The target is a UspA domain-containing protein from Carboxydothermus; the chain shown may be one domain of it: MFKKILVGIDGSAKGDKALEMAIGLAKESGAEIHLVHVIPWPNLPNVFPPGAIAYVPESVIQDLTNELKAKAEKTLKERLLKVEEAGVSGKIKVLEGEPASAIVNYAQEEGVELIVVGNRGISGVKELLLGSVSHKVSQLARCPVLIVK
The binder is a minibinder of 74 residues, and its starting sequence is: EEEEESEDELAAMLARLSSDAIELYRAVAAFVDRNLPDDEDVELALPDPDGDDVEVLRIRRPRARSPVAARRRQ

Predicted complex (target, then binder):
Amino acid sequence: MFKKILVGIDGSAKGDKALEMAIGLAKESGAEIHLVHVIPWPNLPNVFPPGAIAYVPESVIQDLTNELKAKAEKTLKERLLKVEEAGVSGKIKVLEGEPASAIVNYAQEEGVELIVVGNRGISGVKELLLGSVSHKVSQLARCPVLIVK
Amino acid sequence: EEEEESEDELAAMLARLSSDAIELYRAVAAFVDRNLPDDEDVELALPDPDGDDVEVLRIRRPRARSPVAARRRQ
């Protein structure tokens, strides 16, 4: 069966259902789970008012990115506990960039054989491209994608 | 009834899939049957290894099959 399963984590209830599904499959196959969260840079302009162009110092961008990474790691570590409690091998990874591309690239690089995502997306910005991120992943991936609605 | 008609579409899609993809589908379907609420579903997207196409299989518990609950939704 599969040896490596990627799970997209966004902290939502749908993301947790995706994780539960992946854990069940991993227990049957002996697969390890890669818990992944994507920080959607360069979507930082979406934090500022529409129609305004603001020059944001690089140090502010770096501080915000560091905060997002720290929050992402905390979220992933909480989920990693569930994976380990189920007796499944797991690891965490925080990615940056366009969510669908980042996930697909990571999956190809690591030899992931199944991607599991929730319908709410896999980025930290749940209001923007809900559902479209999971759809894009399914179109770009070279391995099966399980979308948990 | 629309859910039952998708079984013929499912059979046709399965005939086009590799044995590994069929095994994955069956494992996911069994897990959903055991573990998800009746009104939730999942989709399994299976890429054509060399093509542009993606096969999308919808997997849900058939809530319409319950003699009591399902018939009210007709």

The site on the target combines three kinds of surface. Helices supply Lys17, Met21, Gly24, Leu25, Glu28, Ser138 and Gln139. Strands supply Leu114 and the run from Val145 to Val148. Loops supply Met1, Phe2, Glu113, Ala141 to Pro144, and Lys149. Much of this is nonpolar, but Lys17, Arg142 and Lys149 carry positive charge and Glu28 carries negative charge. The structures and outcomes below are all computed, not measured: each effect comes from comparing how a structure prediction model rates the interface of a mutant and that of the reference, the best design so far.

## Mutant 1: positions 23, 43 and 46

Evaluate E23Q + E43S + L46F, with position 23 on the binder's helix 2 and the other two on its strand 1: better binder, worse binder, or equivalent?

Equivalent, by prediction, so the starting design stays the reference. Two mutations remove a negative charge and the third swaps one nonpolar side chain for a larger, aromatic one. Neither the reference nor the mutant has a reliably predicted placement on the target, so there are no contacts to explain the result.

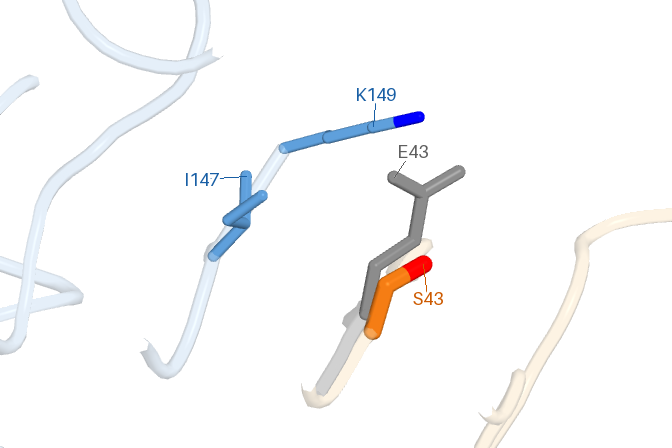
Close-up of E43S near the target's Ile147 and Lys149, with the old side chain gray, the new one orange and the target's residues blue. Throughout, dashed lines are the polar contacts of just the one model drawn; the text follows the consensus of the predictions, so the two can differ.

## Mutant 2: positions 42, 44 and 48

What is the net effect on binding when the reference is altered to give the V42F + L44V + D48E mutant, with two changes on strand 1 and one in the loop after it?

A net loss in predicted binding, so the reference is unchanged. Val42 becomes bulkier, Leu44 becomes smaller, and position 48 keeps its negative charge on a longer side chain. With no dependable pose before or after, the loss can't be traced to any one of them.

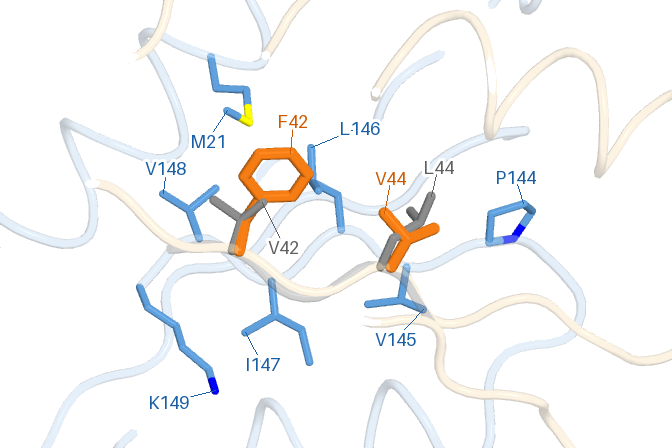
Close-up of V42F and L44V, with the target's Met21, Pro144, Val145, Leu146, Ile147, Val148 and Lys149.

## Mutant 3: positions 24, 31, 42 and 45

Does L24K + F31L + V42I + A45F improve binding, or is it a liability? The first two positions lie on helix 2, the last two on strand 1.

It's a liability, according to the prediction, and it is set aside. L24K puts a positive charge where a nonpolar side chain was, F31L gives up an aromatic ring, V42I adds a little bulk and A45F adds a lot. The binder still has no trustworthy placement, so the contacts can't say which change matters.

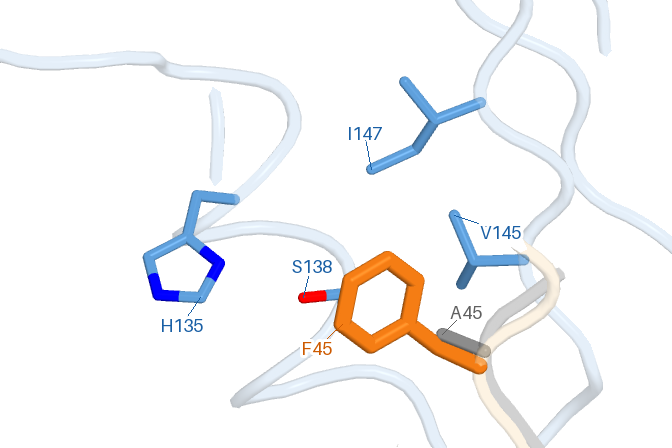
Close-up of A45F, with the target's His135, Ser138, Val145 and Ile147.

## Mutant 4: positions 31, 43 and 46

Does F31L + E43D + L46Y, one change on helix 2 and two on strand 1, improve binding to the target?

No, it's predicted to be roughly neutral, and the reference stays as it was. E43D shortens an acidic side chain but keeps its charge, while L46Y brings in a ring with a polar hydroxyl. Again, no contact is predicted firmly enough to interpret.

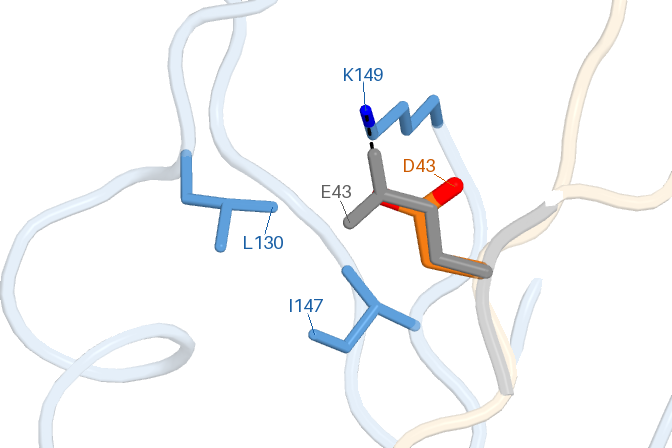
Close-up of E43D, with the target's Leu130, Ile147 and Lys149.

## Mutant 5: position 24

Does L24V, a single mutation on helix 2, give this binder better affinity for the target than the reference has?

Yes, the predicted affinity is far better, and this mutant becomes the reference. The binder now has a defined pose, in which Val24 packs against the target's Phe2 and Pro144. A nonpolar side chain probably suits that nonpolar pair. Leucine is nonpolar too, though, so the contacts don't show why the smaller valine does so much better.

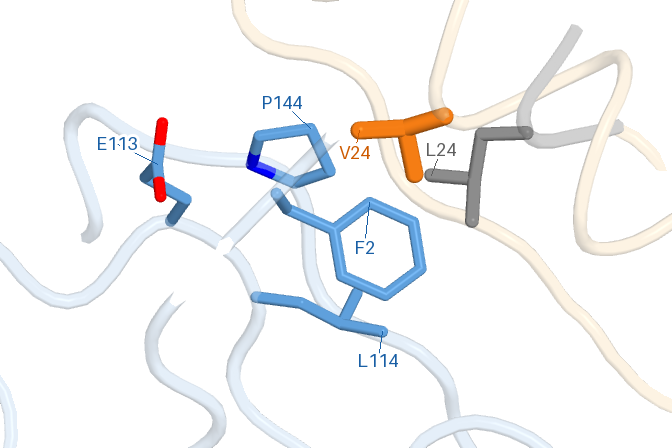
Close-up of L24V, with the target's Phe2, Glu113, Leu114 and Pro144.

## Mutant 6: positions 21, 41 and 70

Evaluate A21S + D41S + A70L, on helix 2, in the loop before strand 1 and in the C-terminal loop: better binder, worse binder, or equivalent?

Better binder, by prediction, and the new reference. Yet the contacts hardly favor it. Asp41 gives up a salt bridge with the target's Lys149, and Ser41 makes no lasting contact in its place. Ser21 only grazes Pro144, and position 70 is clear of the target both before and after. The gain is therefore unexplained, though Lys149 still has an acidic partner in the binder's Glu43.

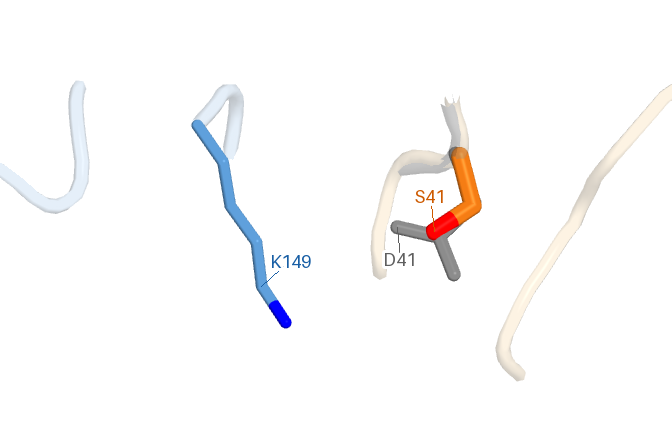
Close-up of D41S, with the target's Lys149.

## Mutant 7: positions 12, 30 and 45

What is the net effect on binding when the reference is altered to give the A12E + A30G + A45P mutant, with changes on helix 1, helix 2 and strand 1?

A large net loss in predicted binding; the reference stands. In the reference, Ala45 packs on the target's Ser138, and its backbone hydrogen-bonds with the backbone of Val145. Ala12 and Ala30 make no steady contact. In the mutant the whole pose dissolves. Proline fits poorly into paired strands, so A45P is a likely culprit, but the three mutations aren't separated.

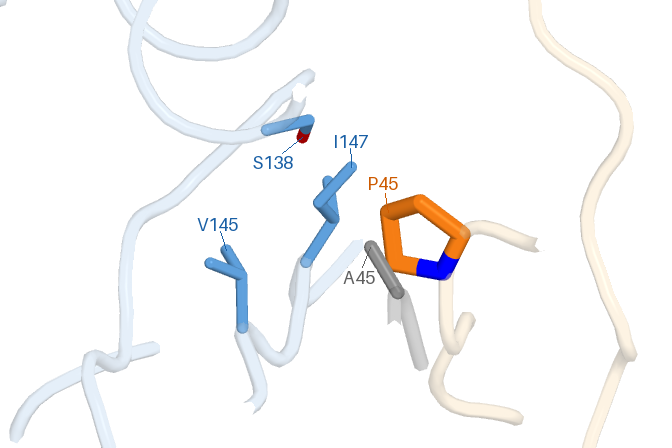
Close-up of A45P, with the target's Ser138, Val145 and Ile147.

## Mutant 8: positions 35, 40, 43 and 47

Does N35R + E40D + E43L + P47E improve binding, or is it a liability? Position 35 is on helix 2, 40 in the following loop, and 43 and 47 on strand 1.

It's a serious liability in the prediction, and it isn't kept. Two positions barely change: residue 35 brushes the target's Glu28 either way, and Asp40 keeps Glu40's salt bridge with Lys17. Leu43 retains the backbone hydrogen bond with Ile147 and packs on Leu130 and Ile147, but loses Glu43's salt bridge with Lys149. Glu47 trades proline's packing on Arg142, Cys143 and Pro144 for a salt bridge with Arg142. One plausible reason for the drop is that uncharged leucine can't answer the charge of Lys149.

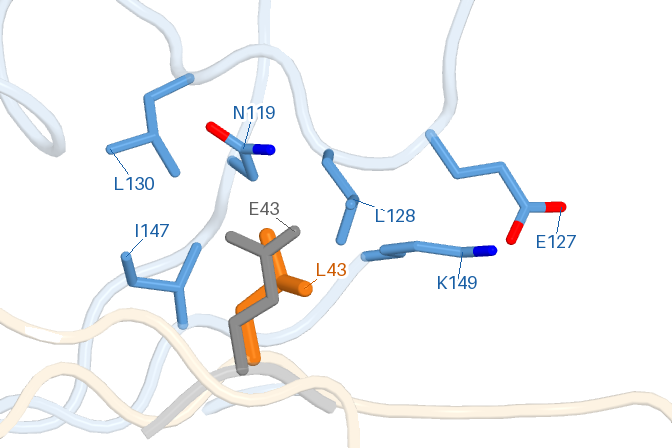
Close-up of E43L, with the target's Asn119, Glu127, Leu128, Leu130, Ile147 and Lys149.

## Mutant 9: positions 31, 43, 45 and 47

Does F31W + E43M + A45G + P47G, one change on helix 2 and three on strand 1, improve binding to the target?

No, it makes predicted binding far worse, and the reference is retained. All four positions are in contact beforehand. Phe31 packs on the target's Met21, Gly24, Leu25 and Glu28; Glu43 pairs with Lys149; Ala45 meets Ser138 and Val145; Pro47 covers Arg142, Cys143 and Pro144. The mutant has no reliable pose. The two glycines leave almost no side chain to pack, which may contribute, but the blame can't be divided.

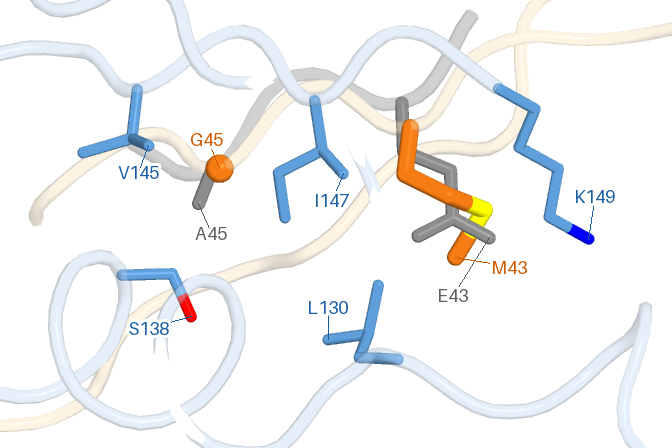
Close-up of E43M and A45G, with the target's Leu130, Ser138, Val145, Ile147 and Lys149.

## Mutant 10: positions 23, 28 and 45

Does E23L + V28A + A45Y, two changes on helix 2 and one on strand 1, give this binder better affinity for the target than the reference has?

No, the predicted affinity is far poorer, and the mutant is dropped. Glu23's side chain hydrogen-bonds to the backbone of the target's Met1 and also packs on that residue; Leu23 does neither, presumably in part because it has no polar group to offer. The other positions don't look damaged: Ala28 packs on Leu146, while Tyr45 keeps Ala45's contacts and adds Ile147. Elsewhere, Glu40 packs on Lys17 and Ser41 gains a backbone hydrogen bond with Lys149, but Pro47 no longer packs on Pro144. These shifts don't fully account for so large a drop.

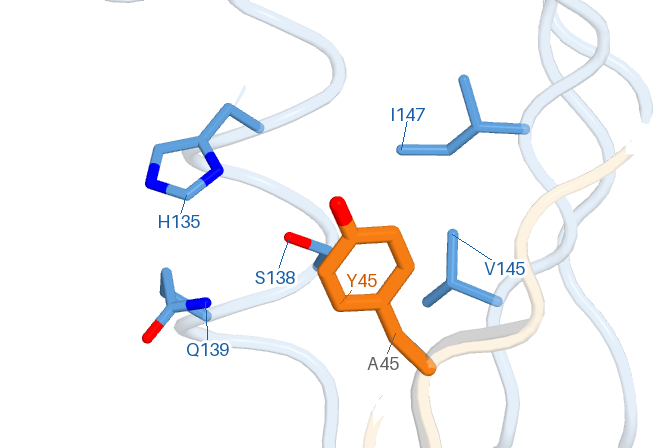
Close-up of A45Y, with the target's His135, Ser138, Gln139, Val145 and Ile147.

## Mutant 11: positions 23, 31 and 34

Evaluate E23H + F31L + R34Q, all on helix 2: better binder, worse binder, or equivalent?

Worse binder, by prediction, so the reference holds. His23 loses both of Glu23's contacts with the target's Met1. Leu31 still packs on Met21, Gly24 and Leu25 but no longer on Glu28. Arg34 forms a salt bridge with Glu28 that Gln34 doesn't replace, probably because glutamine is uncharged. Val28 gains packing on Leu146, which evidently doesn't make up for the rest.

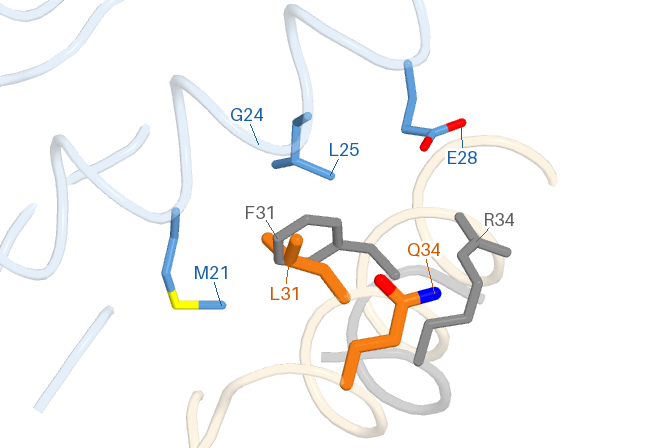
Close-up of F31L and R34Q, with the target's Met21, Gly24, Leu25 and Glu28.

## Mutant 12: positions 49, 52 and 69

What is the net effect on binding when the reference is altered to give the P49K + D52E + A69V mutant, with every change in a loop?

A net gain in predicted binding, which makes this the new reference. None of the three residues steadily touches the target, before or after. P49K adds a positive charge, D52E keeps a negative one and A69V adds nonpolar bulk, but the contacts offer no reason for the gain.

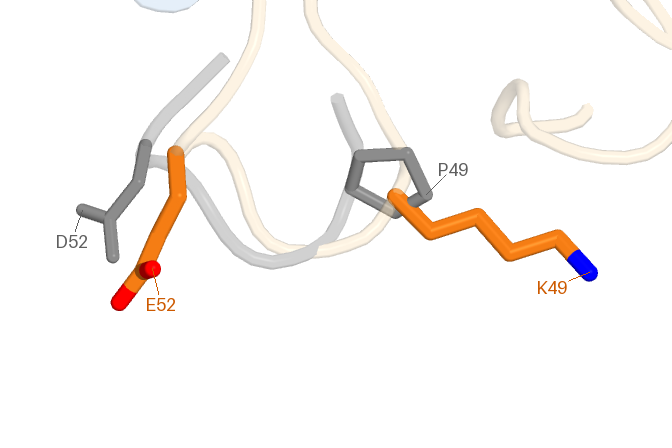
Close-up of P49K and D52E, where no target residue is close enough to be drawn.

## Mutant 13: positions 24, 28, 42 and 43

Does V24A + V28M + V42W + E43I, two changes on helix 2 and two on strand 1, improve binding, or is it a liability?

It's a large liability by prediction, and the reference remains. Before the change, Val24 packs on the target's Phe2 and Pro144, Val28 on Leu25, and Val42 on Met21 and Leu146, while Glu43 pairs with Lys149. Afterwards no dependable pose is left. The new side chains are all nonpolar but differ in size, and E43I also removes a charge, so misfit and the lost salt bridge may both play a part.

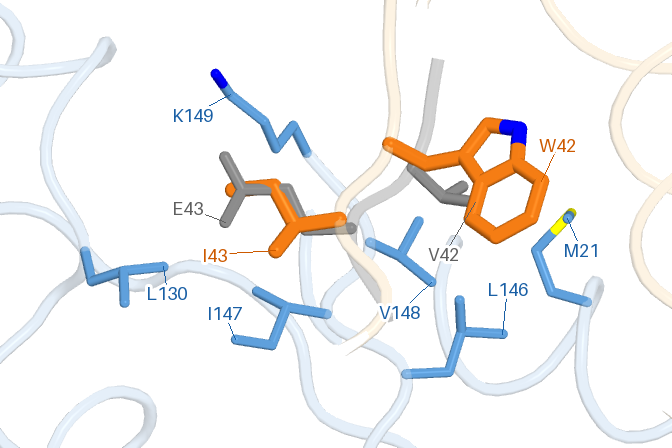
Close-up of E43I and V42W, with the target's Met21, Leu130, Leu146, Ile147, Val148 and Lys149.

## Mutant 14: position 28

Does V28T, a lone mutation on helix 2, improve binding to the target?

No, it makes predicted binding worse, and valine is kept. Val28 packs on the target's Leu25, whereas Thr28 has only glancing contact with Leu25 and Leu146. The two side chains are close in size, so the likely problem is threonine's polar hydroxyl beside nonpolar leucines. With nothing else altered, the loss belongs to this mutation.

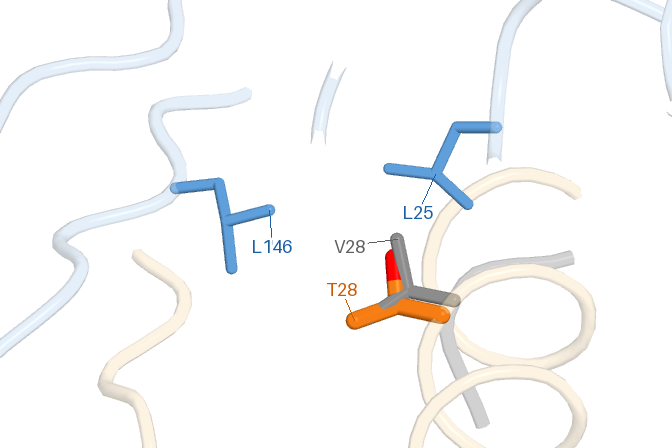
Close-up of V28T, with the target's Leu25 and Leu146.

## Mutant 15: positions 31, 34, 40 and 42

Does F31P + R34M + E40H + V42T give this binder better affinity for the target than the reference has? Positions 31 and 34 are on helix 2, 40 is in the loop, and 42 is on strand 1.

No, the predicted affinity is much poorer, and the reference is unchanged. Lost with the pose are Phe31's broad packing, Arg34's salt bridge with the target's Glu28, Glu40's with Lys17, and Val42's packing on Met21 and Leu146. Methionine can't replace arginine's charge, and proline tends to disrupt helices; either could contribute, but the mutant doesn't tell them apart.

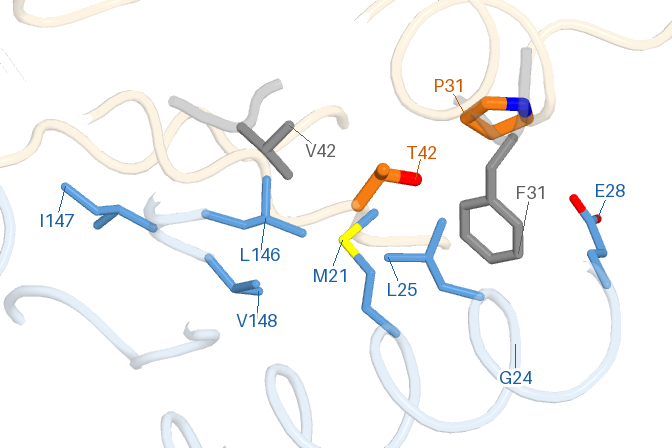
Close-up of V42T and F31P, laid onto the earlier design's pose, with the target's Met21, Gly24, Leu25, Glu28, Leu146, Ile147 and Val148.

## Mutant 16: positions 36, 43 and 53

Evaluate L36F + E43D + D53I, on the loop after helix 2, strand 1 and a later loop: better binder, worse binder, or equivalent?

Equivalent, by prediction, so the reference is not replaced. Phe36 packs on the target's Met21, which Leu36 only grazes. Asp43 keeps the backbone hydrogen bond with Ile147 and the salt bridge with Lys149, as its unchanged charge would suggest, but now packs on Ile147 instead of Lys149. Position 53 stays out of contact. Val28 also gains Leu146 and Val42 gains Val148, yet these additions bring no predicted advantage.

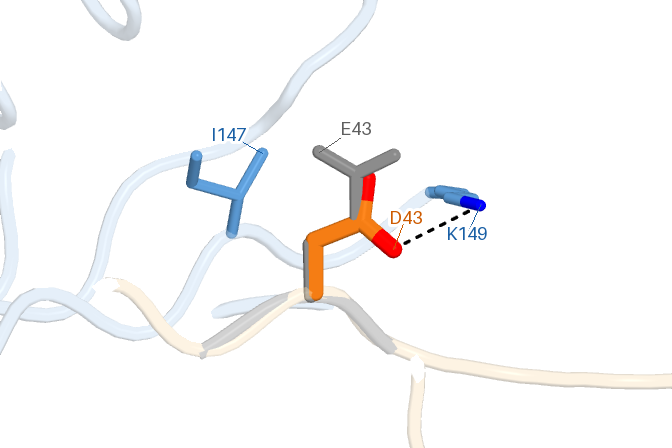
Close-up of E43D, with the target's Ile147 and Lys149.

## Mutant 17: positions 43, 55, 57 and 62

What is the net effect on binding when the reference is altered to give the E43D + E55Y + L57Q + P62A mutant, with changes on strand 1, strand 2 (two of them) and a loop?

A net gain in predicted binding, and this mutant becomes the reference. Asp43 again holds both Ile147 and Lys149 on the target, and the unmutated Leu36 now packs on Met21. Positions 55, 57 and 62 make no steady contact before or after. The contacts alone don't explain the improvement, and it can't be assigned to any single mutation.

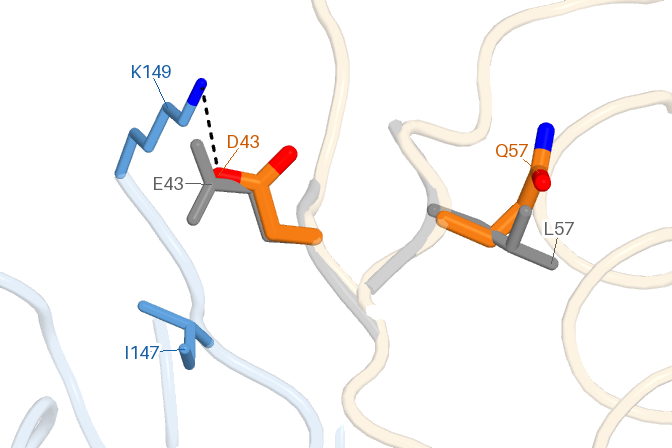
Close-up of E43D and L57Q, with the target's Ile147 and Lys149.

## What this target wants from a binder

The last mutant is the best design overall, predicted to be far better than the starting one: EEEEESEDELAAMLARLSSDSIEVYRAVAAFVDRNLPDDESVDLALPDKDGEDVYVQRIRRARARSPVVLRRRQ

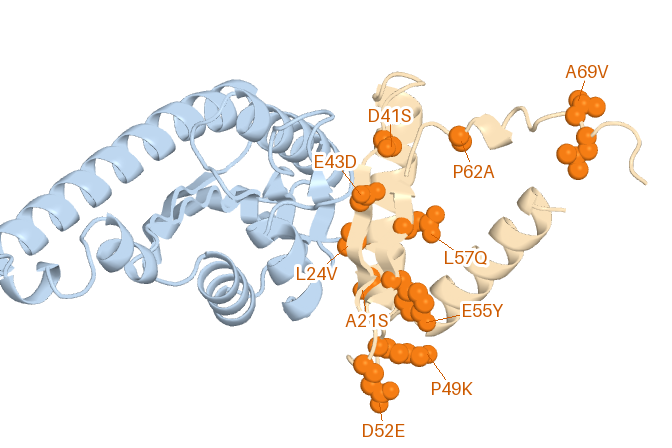
The whole final complex, with the target pale blue, the binder pale orange, and the side chains that differ from the start shown as orange spheres.

The predictions favor a binder that lays helix 2 and strand 1 across the site. On helix 2, positions 24, 28 and 31 want nonpolar side chains. Valine at 24 has the strongest support, since L24V alone brings a large gain. Valine at 28 is also supported directly, because threonine alone weakens the prediction. Phenylalanine at 31 covers the most target residues, and no substitute tried there gives a gain, though each came with other mutations.

Charge needs matching. Arg34 faces the target's Glu28, Glu40 faces Lys17 and Asp43 faces Lys149. At 40 and 43, aspartate and glutamate both keep the salt bridge. Glu23 has a different job, holding the backbone of Met1 through its side chain.

On strand 1, Val42 and Leu44 pack on Leu146, Leu46 packs on Pro144, and Pro47 covers Arg142 to Pro144. Ala45 sits in a spot where phenylalanine, tyrosine, glycine and proline all appear only in losing mutants, so a small side chain that leaves the strand pairing intact looks safest.

What to avoid, then, is a polar side chain at 28, an uncharged one at 34 or 43 and, more tentatively, any change at 42, 45 or 47. One blemish remains: the binder's Arg58 lies close to Lys149, which has the same charge. Finally, two of the gains involve mutations mostly or wholly away from the target, a reminder that contacts don't explain every prediction.